The starting design is a nanobody directed at UPF0250 protein EYN54_08210 from Methylococcales. All structures and binding outcomes here are computed, with no affinity measurement behind them.

Target sequence: MTEHTSLLDFPCSFALKVVGHSSPTLKDTVLTIIQNHVAEIDKSTVKSRPSKNGKYTALTVTIVATSQVQLDAIYHDLTDCDAIVMAL

Starting nanobody: QVQLQESGGGVVGPGGSLRLACAFSGRNFNIKQAAWFRQTPGEERDFVAAINLTTGRTSYGDFVEGRFTITRDNAKNTVNLQMNFLKPEDTADYYCAALDITVTGPFLSYWGQGTQVTVSS

Predicted structure:
Amino acid sequence: MTEHTSLLDFPCSFALKVVGHSSPTLKDTVLTIIQNHVAEIDKSTVKSRPSKNGKYTALTVTIVATSQVQLDAIYHDLTDCDAIVMAL
Amino acid sequence: QVQLQESGGGVVGPGGSLRLACAFSGRNFNIKQAAWFRQTPGEERDFVAAINLTTGRTSYGDFVEGRFTITRDNAKNTVNLQMNFLKPEDTADYYCAALDITVTGPFLSYWGQGTQVTVSS
């Protein structure tokens, strides 16, 4: 009977934005974390933009979010990952 | 929802110091991560510093090289950037960004309006 309160209407398209240390493995690391909580990701829609000096990479991964608990779990894991500097 | 308001920008000579503040206000917010970015005209925003407000972990861009310190003041609901030994190349608009986790979950990221830092040579 507890109501779920959220600003989002689930399911919805949600763009996860991640700034991480540039490396050959950053994209795979981020996708692995997200895939632990999301059944399907269309990898062709992942956007990657290196910083001006190339030390950091901004990734945008668009998912179909199904609940606030799911999003919380994703952000928790992203913020715990050493390769990831900021999740937005 | 939350509002971010930057302050502390200004004009300073080389070698000088400035302290930027990012104030959070609003209802039912819990900021999980906060960061500072900077931008010069025609360029993308560059990462400056970040703080994980749950663990206290901080990260700094390579160009910072020990000159800047990001901290949180829980009593004032601010995240601050102390900038020392400023150089002309630090001239930029500085933006605060935050990952806000309401009681019900993390889904809102916010950017401030920016505060200009000018280091005249």

Residues are numbered sequentially along each chain, not by an antibody scheme. The nanobody uses its framework as well as its CDR loops. Framework F37 and F47 cover target strand residues V19, Y56 and V85, and the backbone of Y60 hydrogen-bonds to target Y56. Binder E43, E44, R57 and D62 form salt bridges with target K52, R49, D82 and K55, respectively.

In CDR1, Q33 and A35 rest on target M86, and Q33 also touches target T79 and hydrogen-bonds to the backbone of target A87. N52 in CDR2 bonds to the backbone of target T79. In CDR3, A97 meets target L88, and L99 lies against Y75 on a target helix. Each round edits the parent, meaning the best design so far.

## Round 1: L99Y

With L99Y, the modelled complex seems more loosely bound. The CDR3 leucine sits against target Y75, whereas the tyrosine variant cannot be placed reliably on the target. A longer, rigid ring with a polar tip may not fit the space that leucine fills. The parent is retained.

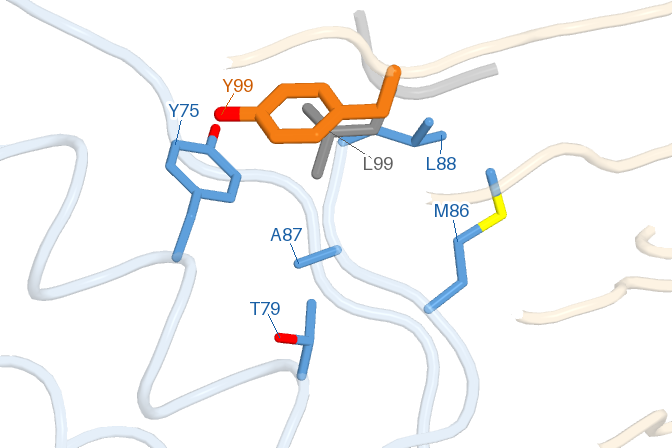
L99Y near target Y75, T79, M86, A87 and L88, with the old side chain in gray, the new one in orange and target residues in blue. Here and below, any dashes link polar atoms that lie close in one sampled model; a bond that most other predictions lack is treated as absent in the text.

## Round 2: A97V and S109P

The CDR3 pair A97V and S109P is predicted neither to help nor to hurt binding. A97 rests on target L88, but valine only grazes L88 and M86. At binder position 109, proline turns serine's faint contact with target L88 into a fuller one, and binder K32 gains contact with target T79. These shifts may offset each other, and neither edit is kept.

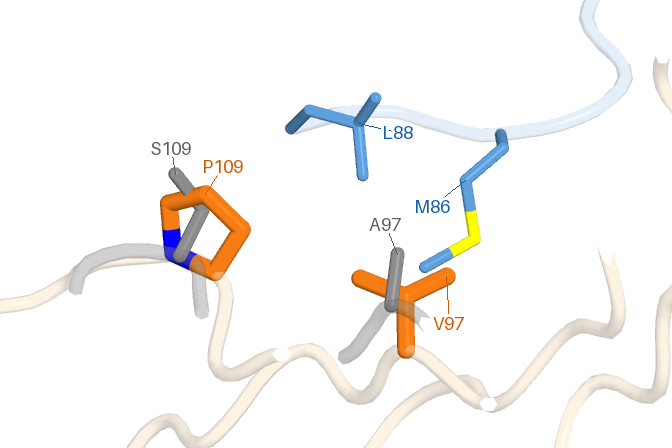
S109P and A97V beside target M86 and L88.

## Round 3: Q33H

Set against the parent, Q33H is predicted to match it. Histidine preserves this CDR1 position's contacts with target T79 and M86 but loses the hydrogen bond to the target A87 backbone. That bond therefore appears dispensable when the packing survives. Q33 stays.

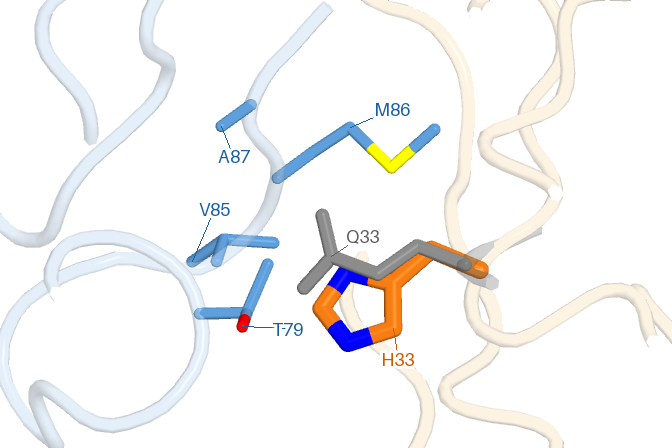
Q33H with target T79, V85, M86 and A87.

## Round 4: L99Y and G105K

With L99Y and G105K in CDR3, binding is expected to loosen. In the parent, L99 contacts target Y75 and G105 brushes target D72. Lysine could in principle pair with that aspartate, but the variant's position on the target is uncertain. L99Y alone behaves the same way, so the lysine offers no rescue and its own effect is unknown. Both are dropped.

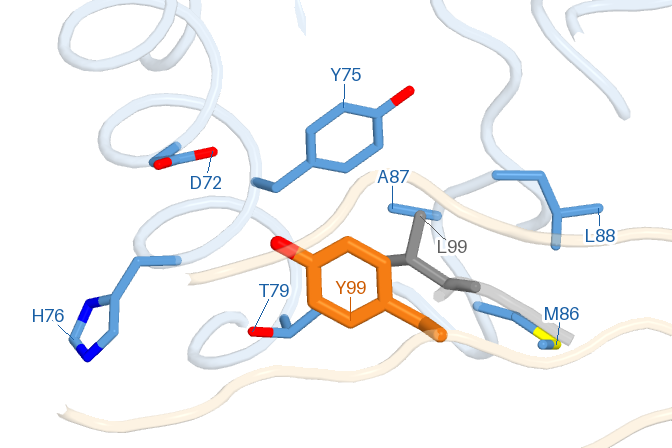
L99Y among target D72, Y75, H76, T79 and L88.

## Round 5: A35N and P106R

Combining A35N and P106R makes no clear difference to predicted binding. In CDR1, asparagine touches target M86 as alanine does. In CDR3, proline only skims target Q68 and D72, whereas arginine lies against both and forms a salt bridge with D72. Binder K32, F37 and D62 gain contacts with target T79, M86 and S51, respectively, while binder Q33 leaves T79. The cost of stripping water from the charged groups may cancel the bridge's benefit. The parent stands.

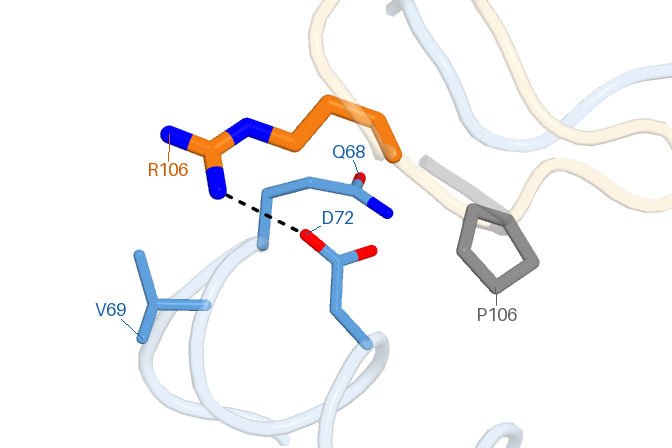
P106R near target Q68, V69 and D72, with the old binder laid onto the new pose.

## Round 6: P106W and S109M

The variant carrying P106W and S109M underperforms the parent in predicted binding. Tryptophan extends well beyond proline's light contacts, covering target Q68 and D72 and reaching H4, T5 and S6 near the target's N-terminus. Methionine engages target L88 more fully than serine does. The added contacts do not explain the loss, though bulk at either site might strain CDR3. Neither edit is kept.

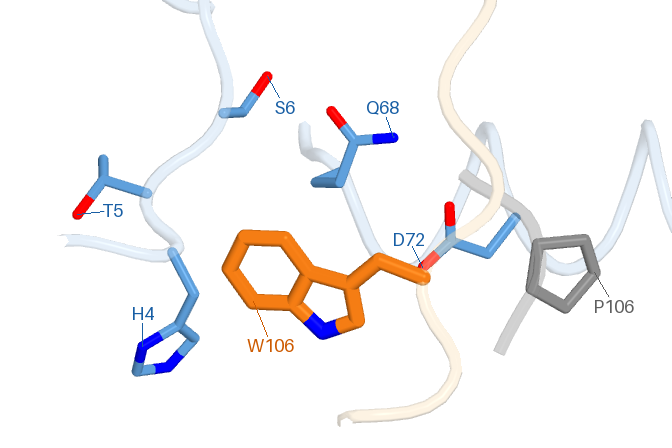
P106W with target H4, T5, S6, Q68 and D72, with the old binder laid onto the new pose.

## Round 7: A34F

With A34F, the complex is predicted to be about as tightly bound as before. Both alanine and phenylalanine at this CDR1 position make only glancing contact with target M86. The side chain probably points away from the interface, so the ring adds little there. A34 stays.

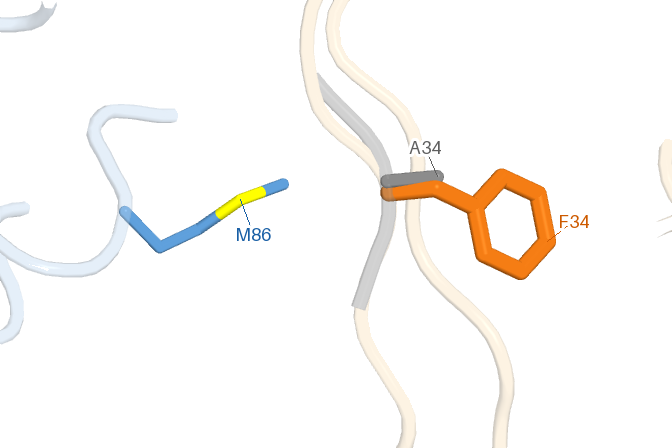
A34F beside target M86.

## Round 8: A35S

A35S neither helps nor hurts computed binding. Serine keeps alanine's contact with target M86, which binder F37 and F47 now also reach, while binder Q33 loses target T79. Together with round 5, this suggests that binder position 35 tolerates modest polar side chains without profiting from them. The edit is not adopted.

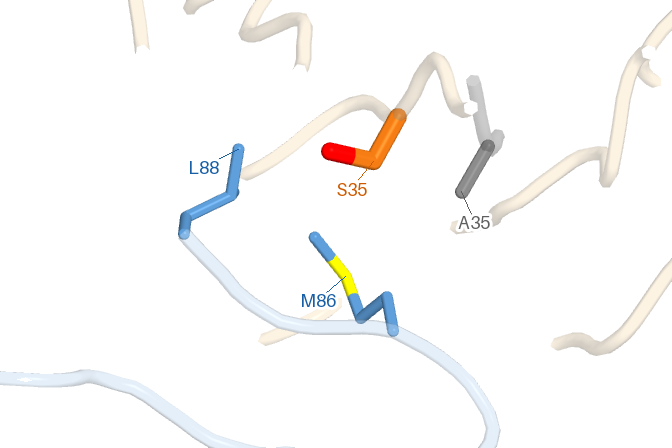
A35S near target M86 and L88.

## Round 9: T104L and S109Y

Compared with the parent, T104L with S109Y is predicted to bind less well. In the parent's CDR3, T104 has no lasting target contact and S109 just reaches target L88. The variant yields no dependable binding geometry. As in round 6, a large residue at binder position 109 accompanies a loss, which hints at crowding, but it is not tested alone. Both edits are discarded.

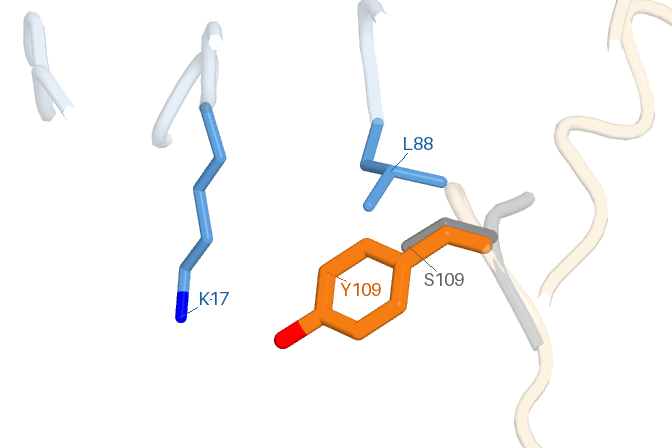
S109Y near target K17 and L88, with the variant laid onto the earlier design's pose.

## Round 10: P106V

With P106V, the modelled complex seems far more tightly bound. Valine settles against target Q68, which proline only skims, and the backbone of neighbouring binder F107 gains a hydrogen bond to Q68. Contact with target T79 passes from binder Q33 to K32.

Removing proline may let CDR3 seat better against the helix. That is unlikely to be the whole reason, since arginine and tryptophan bring no gain in their paired variants. Valine's compact, branched shape probably matters too. This variant becomes the parent.

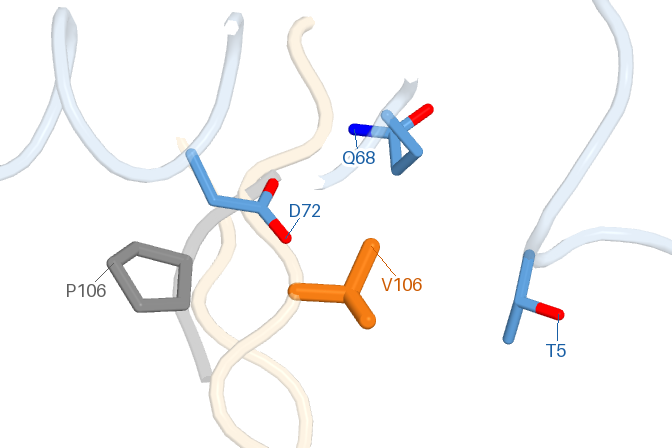
P106V near target T5, Q68 and D72, with the old binder laid onto the new pose.

## Round 11: F107Y and S109A

Together, F107Y and S109A improve predicted binding. Like phenylalanine, tyrosine lies across target D72, Y75 and H76, and its backbone hydrogen-bonds to target Q68 and D72. Alanine keeps the contact with target L88 that serine makes in this parent. The unchanged contacts do not account for the gain. A hydroxyl may suit the helix's polar surface, or a methyl group the leucine, but the two effects cannot be separated. Both edits are carried forward.

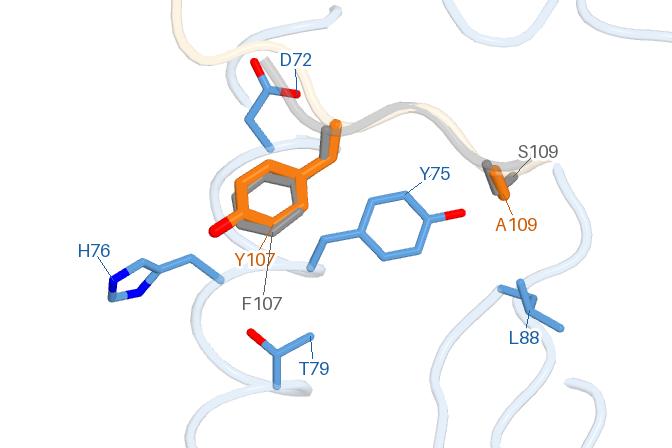
F107Y and S109A with target D72, Y75, H76, T79 and L88.

## Round 12: S59W and A97Y

Against the new parent, S59W with A97Y falls far behind in predicted binding. In CDR2, serine touches target Y56 and V85, but tryptophan retains only V85. In CDR3, tyrosine keeps alanine's contact with target L88 and bonds to the target A87 backbone, while binder Q33 loses its bond there. Framework F37 and F47 leave target V19 for M86, and binder K32 gains a salt bridge with target D80. One or both rings may push the framework off its seat on the strands. Both edits are dropped.

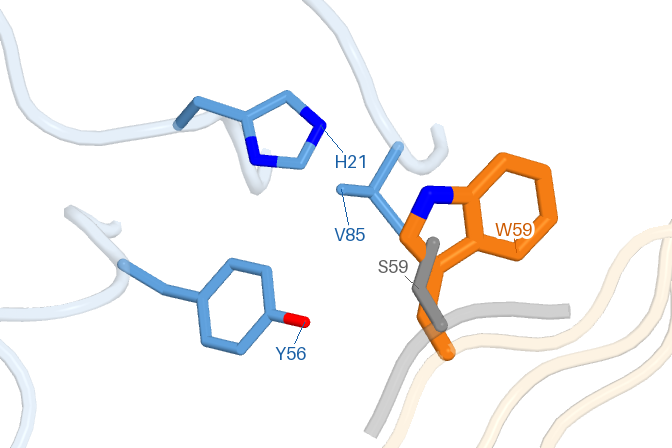
S59W near target H21, Y56 and V85.

## Round 13: Y107S

With Y107S, the complex is predicted to be much more loosely bound. Serine still touches target Y75 and hydrogen-bonds to target D72. However, it loses the ring's packing against D72 and H76, along with the bonds from its own backbone to target Q68 and D72. Since phenylalanine also makes those contacts, the aromatic ring appears to be what anchors CDR3 on the helix. Y107 stays.

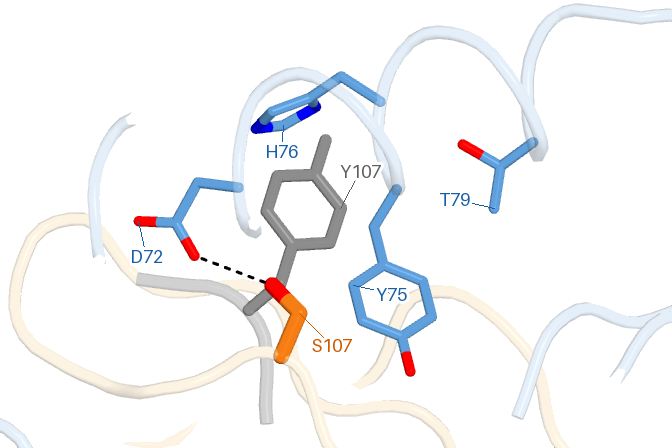
Y107S with target D72, Y75, H76 and T79.

## Round 14: A98E and Y110I

The CDR3 edits A98E and Y110I leave computed binding about where it is. Binder position 98 only grazes target M86 and L88 with either side chain, and position 110 makes no stable contact. Binder K32 loses target T79, D62 loses its bond to the target K55 backbone, and the Y107 backbone loses its bond to target Q68. These interactions seem not to be essential in this parent, which is retained.

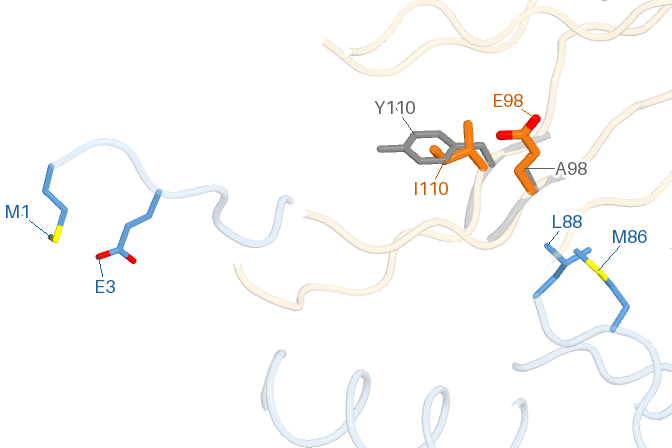
A98E and Y110I near target M1, E3, M86 and L88.

## Round 15: I101R and L108R

The variant with I101R and L108R outperforms the parent in predicted binding. Neither isoleucine nor arginine at binder position 101 holds a target contact. L108 rests on target T5, whereas R108 only brushes T5 and S6. Binder Y107 gains a hydrogen bond to target H76, and binder K32 leaves target T79.

The new bond may contribute, as may replacing hydrophobic CDR3 residues with positive charges near an acidic stretch of the target. Neither arginine forms a salt bridge, and neither can be credited separately. Both are carried forward.

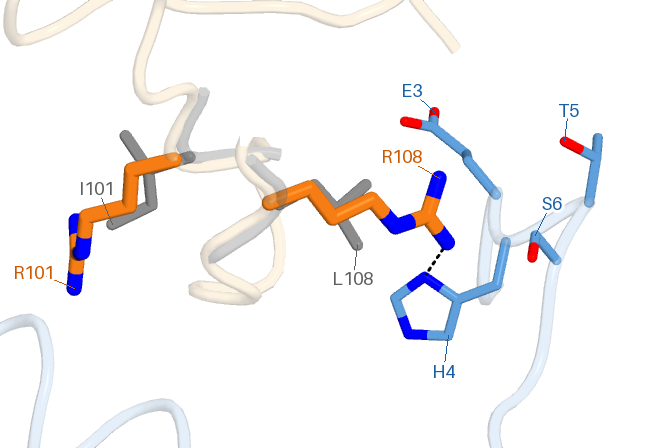
L108R and I101R near target E3, H4, T5 and S6.

## Round 16: N28R

With N28R, the modelled complex seems just as tightly bound. This CDR1 position makes no persistent target contact as asparagine or arginine, so extra positive charge does not appear to help wherever it is placed. N28 stays.

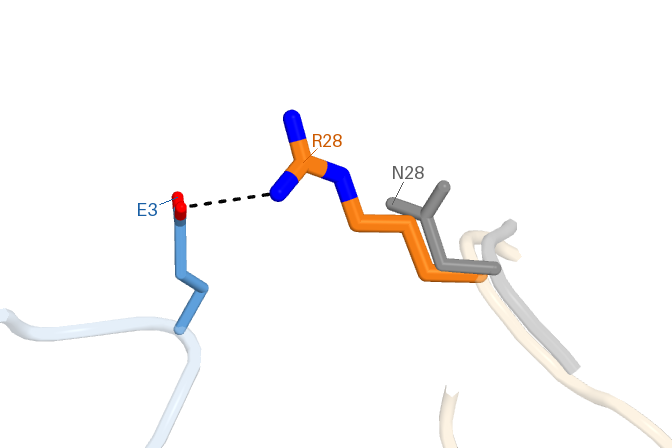
N28R shown with target E3.

## Round 17: V103Y and A109G

V103Y and A109G together have no clear effect on predicted binding. Binder position 103 stays off the target with either residue. Glycine removes the methyl group resting on target L88 and leaves only a faint contact. That methyl seems to contribute little, unless the tyrosine compensates indirectly. The parent is unchanged.

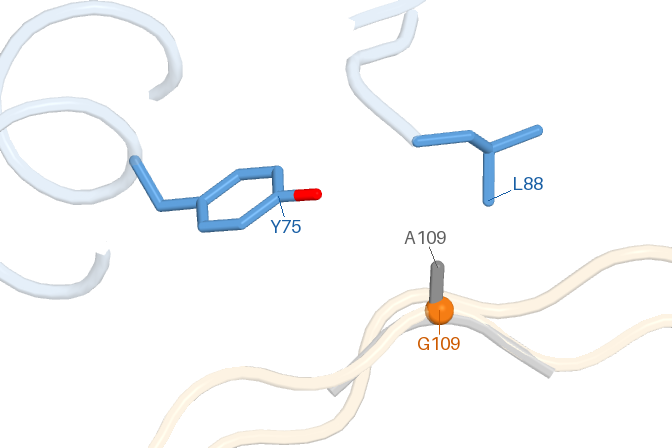
A109G near target Y75 and L88.

## Round 18: K32V and N52R

In predicted binding, K32V with N52R is level with the parent. Binder position 32 in CDR1 has no steady contact before or after the edit. N52 in CDR2 no longer engages the target in this parent, whereas arginine hydrogen-bonds to the backbone of target T79, C81 and I84. These bonds may merely replace ones the backbone makes with water. Neither edit is kept.

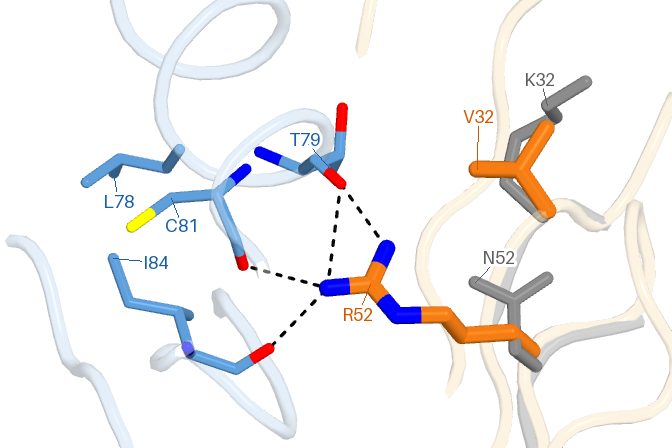
N52R and K32V with target L78, T79, C81 and I84.

## What the predictions favor

The best design is the round 15 variant, which carries I101R, P106V, F107Y, L108R and S109A, all in CDR3. It is predicted to bind far better than the start, and its interface is modelled with confidence.

Final nanobody: QVQLQESGGGVVGPGGSLRLACAFSGRNFNIKQAAWFRQTPGEERDFVAAINLTTGRTSYGDFVEGRFTITRDNAKNTVNLQMNFLKPEDTADYYCAALDRTVTGVYRAYWGQGTQVTVSS

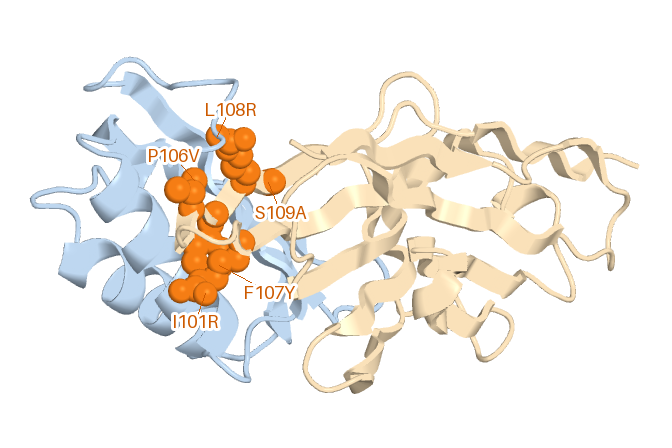
The whole final complex, with the target in pale blue, the binder in pale orange and side chains that differ from the start as orange spheres.

On the target helix, the predictions favor a compact valine at binder position 106 against target Q68, an aromatic ring at 107 across target D72, Y75 and H76, and leucine over tyrosine at 99 beside target Y75. The arginines at binder positions 101 and 108 are favored as a pair, for reasons that remain uncertain.

On the target strands, the favored arrangement keeps binder F37 and F47 over target V19, with F47 and the small S59 against target Y56 and V85. Binder Q33 and A35 cover target M86, though both tolerate modest changes. Small side chains at binder positions 97 and 109 join F37 and W111 around target L88. At the polar edge, binder E44 and D46 pair with target R49, and binder D62 hydrogen-bonds to the target loop from S51 to K55, although no edit tests these residues directly.

The predictions argue against removing the ring at binder position 107 or placing tyrosine at 99. They also caution against bulky residues at 59, 97, 106 and 109, though that evidence comes only from paired edits. Extra contacts, salt bridges or hydrogen bonds do not by themselves ensure a predicted gain. This target appears to prefer side chains that fit the available space and leave both the framework and CDR3 seated.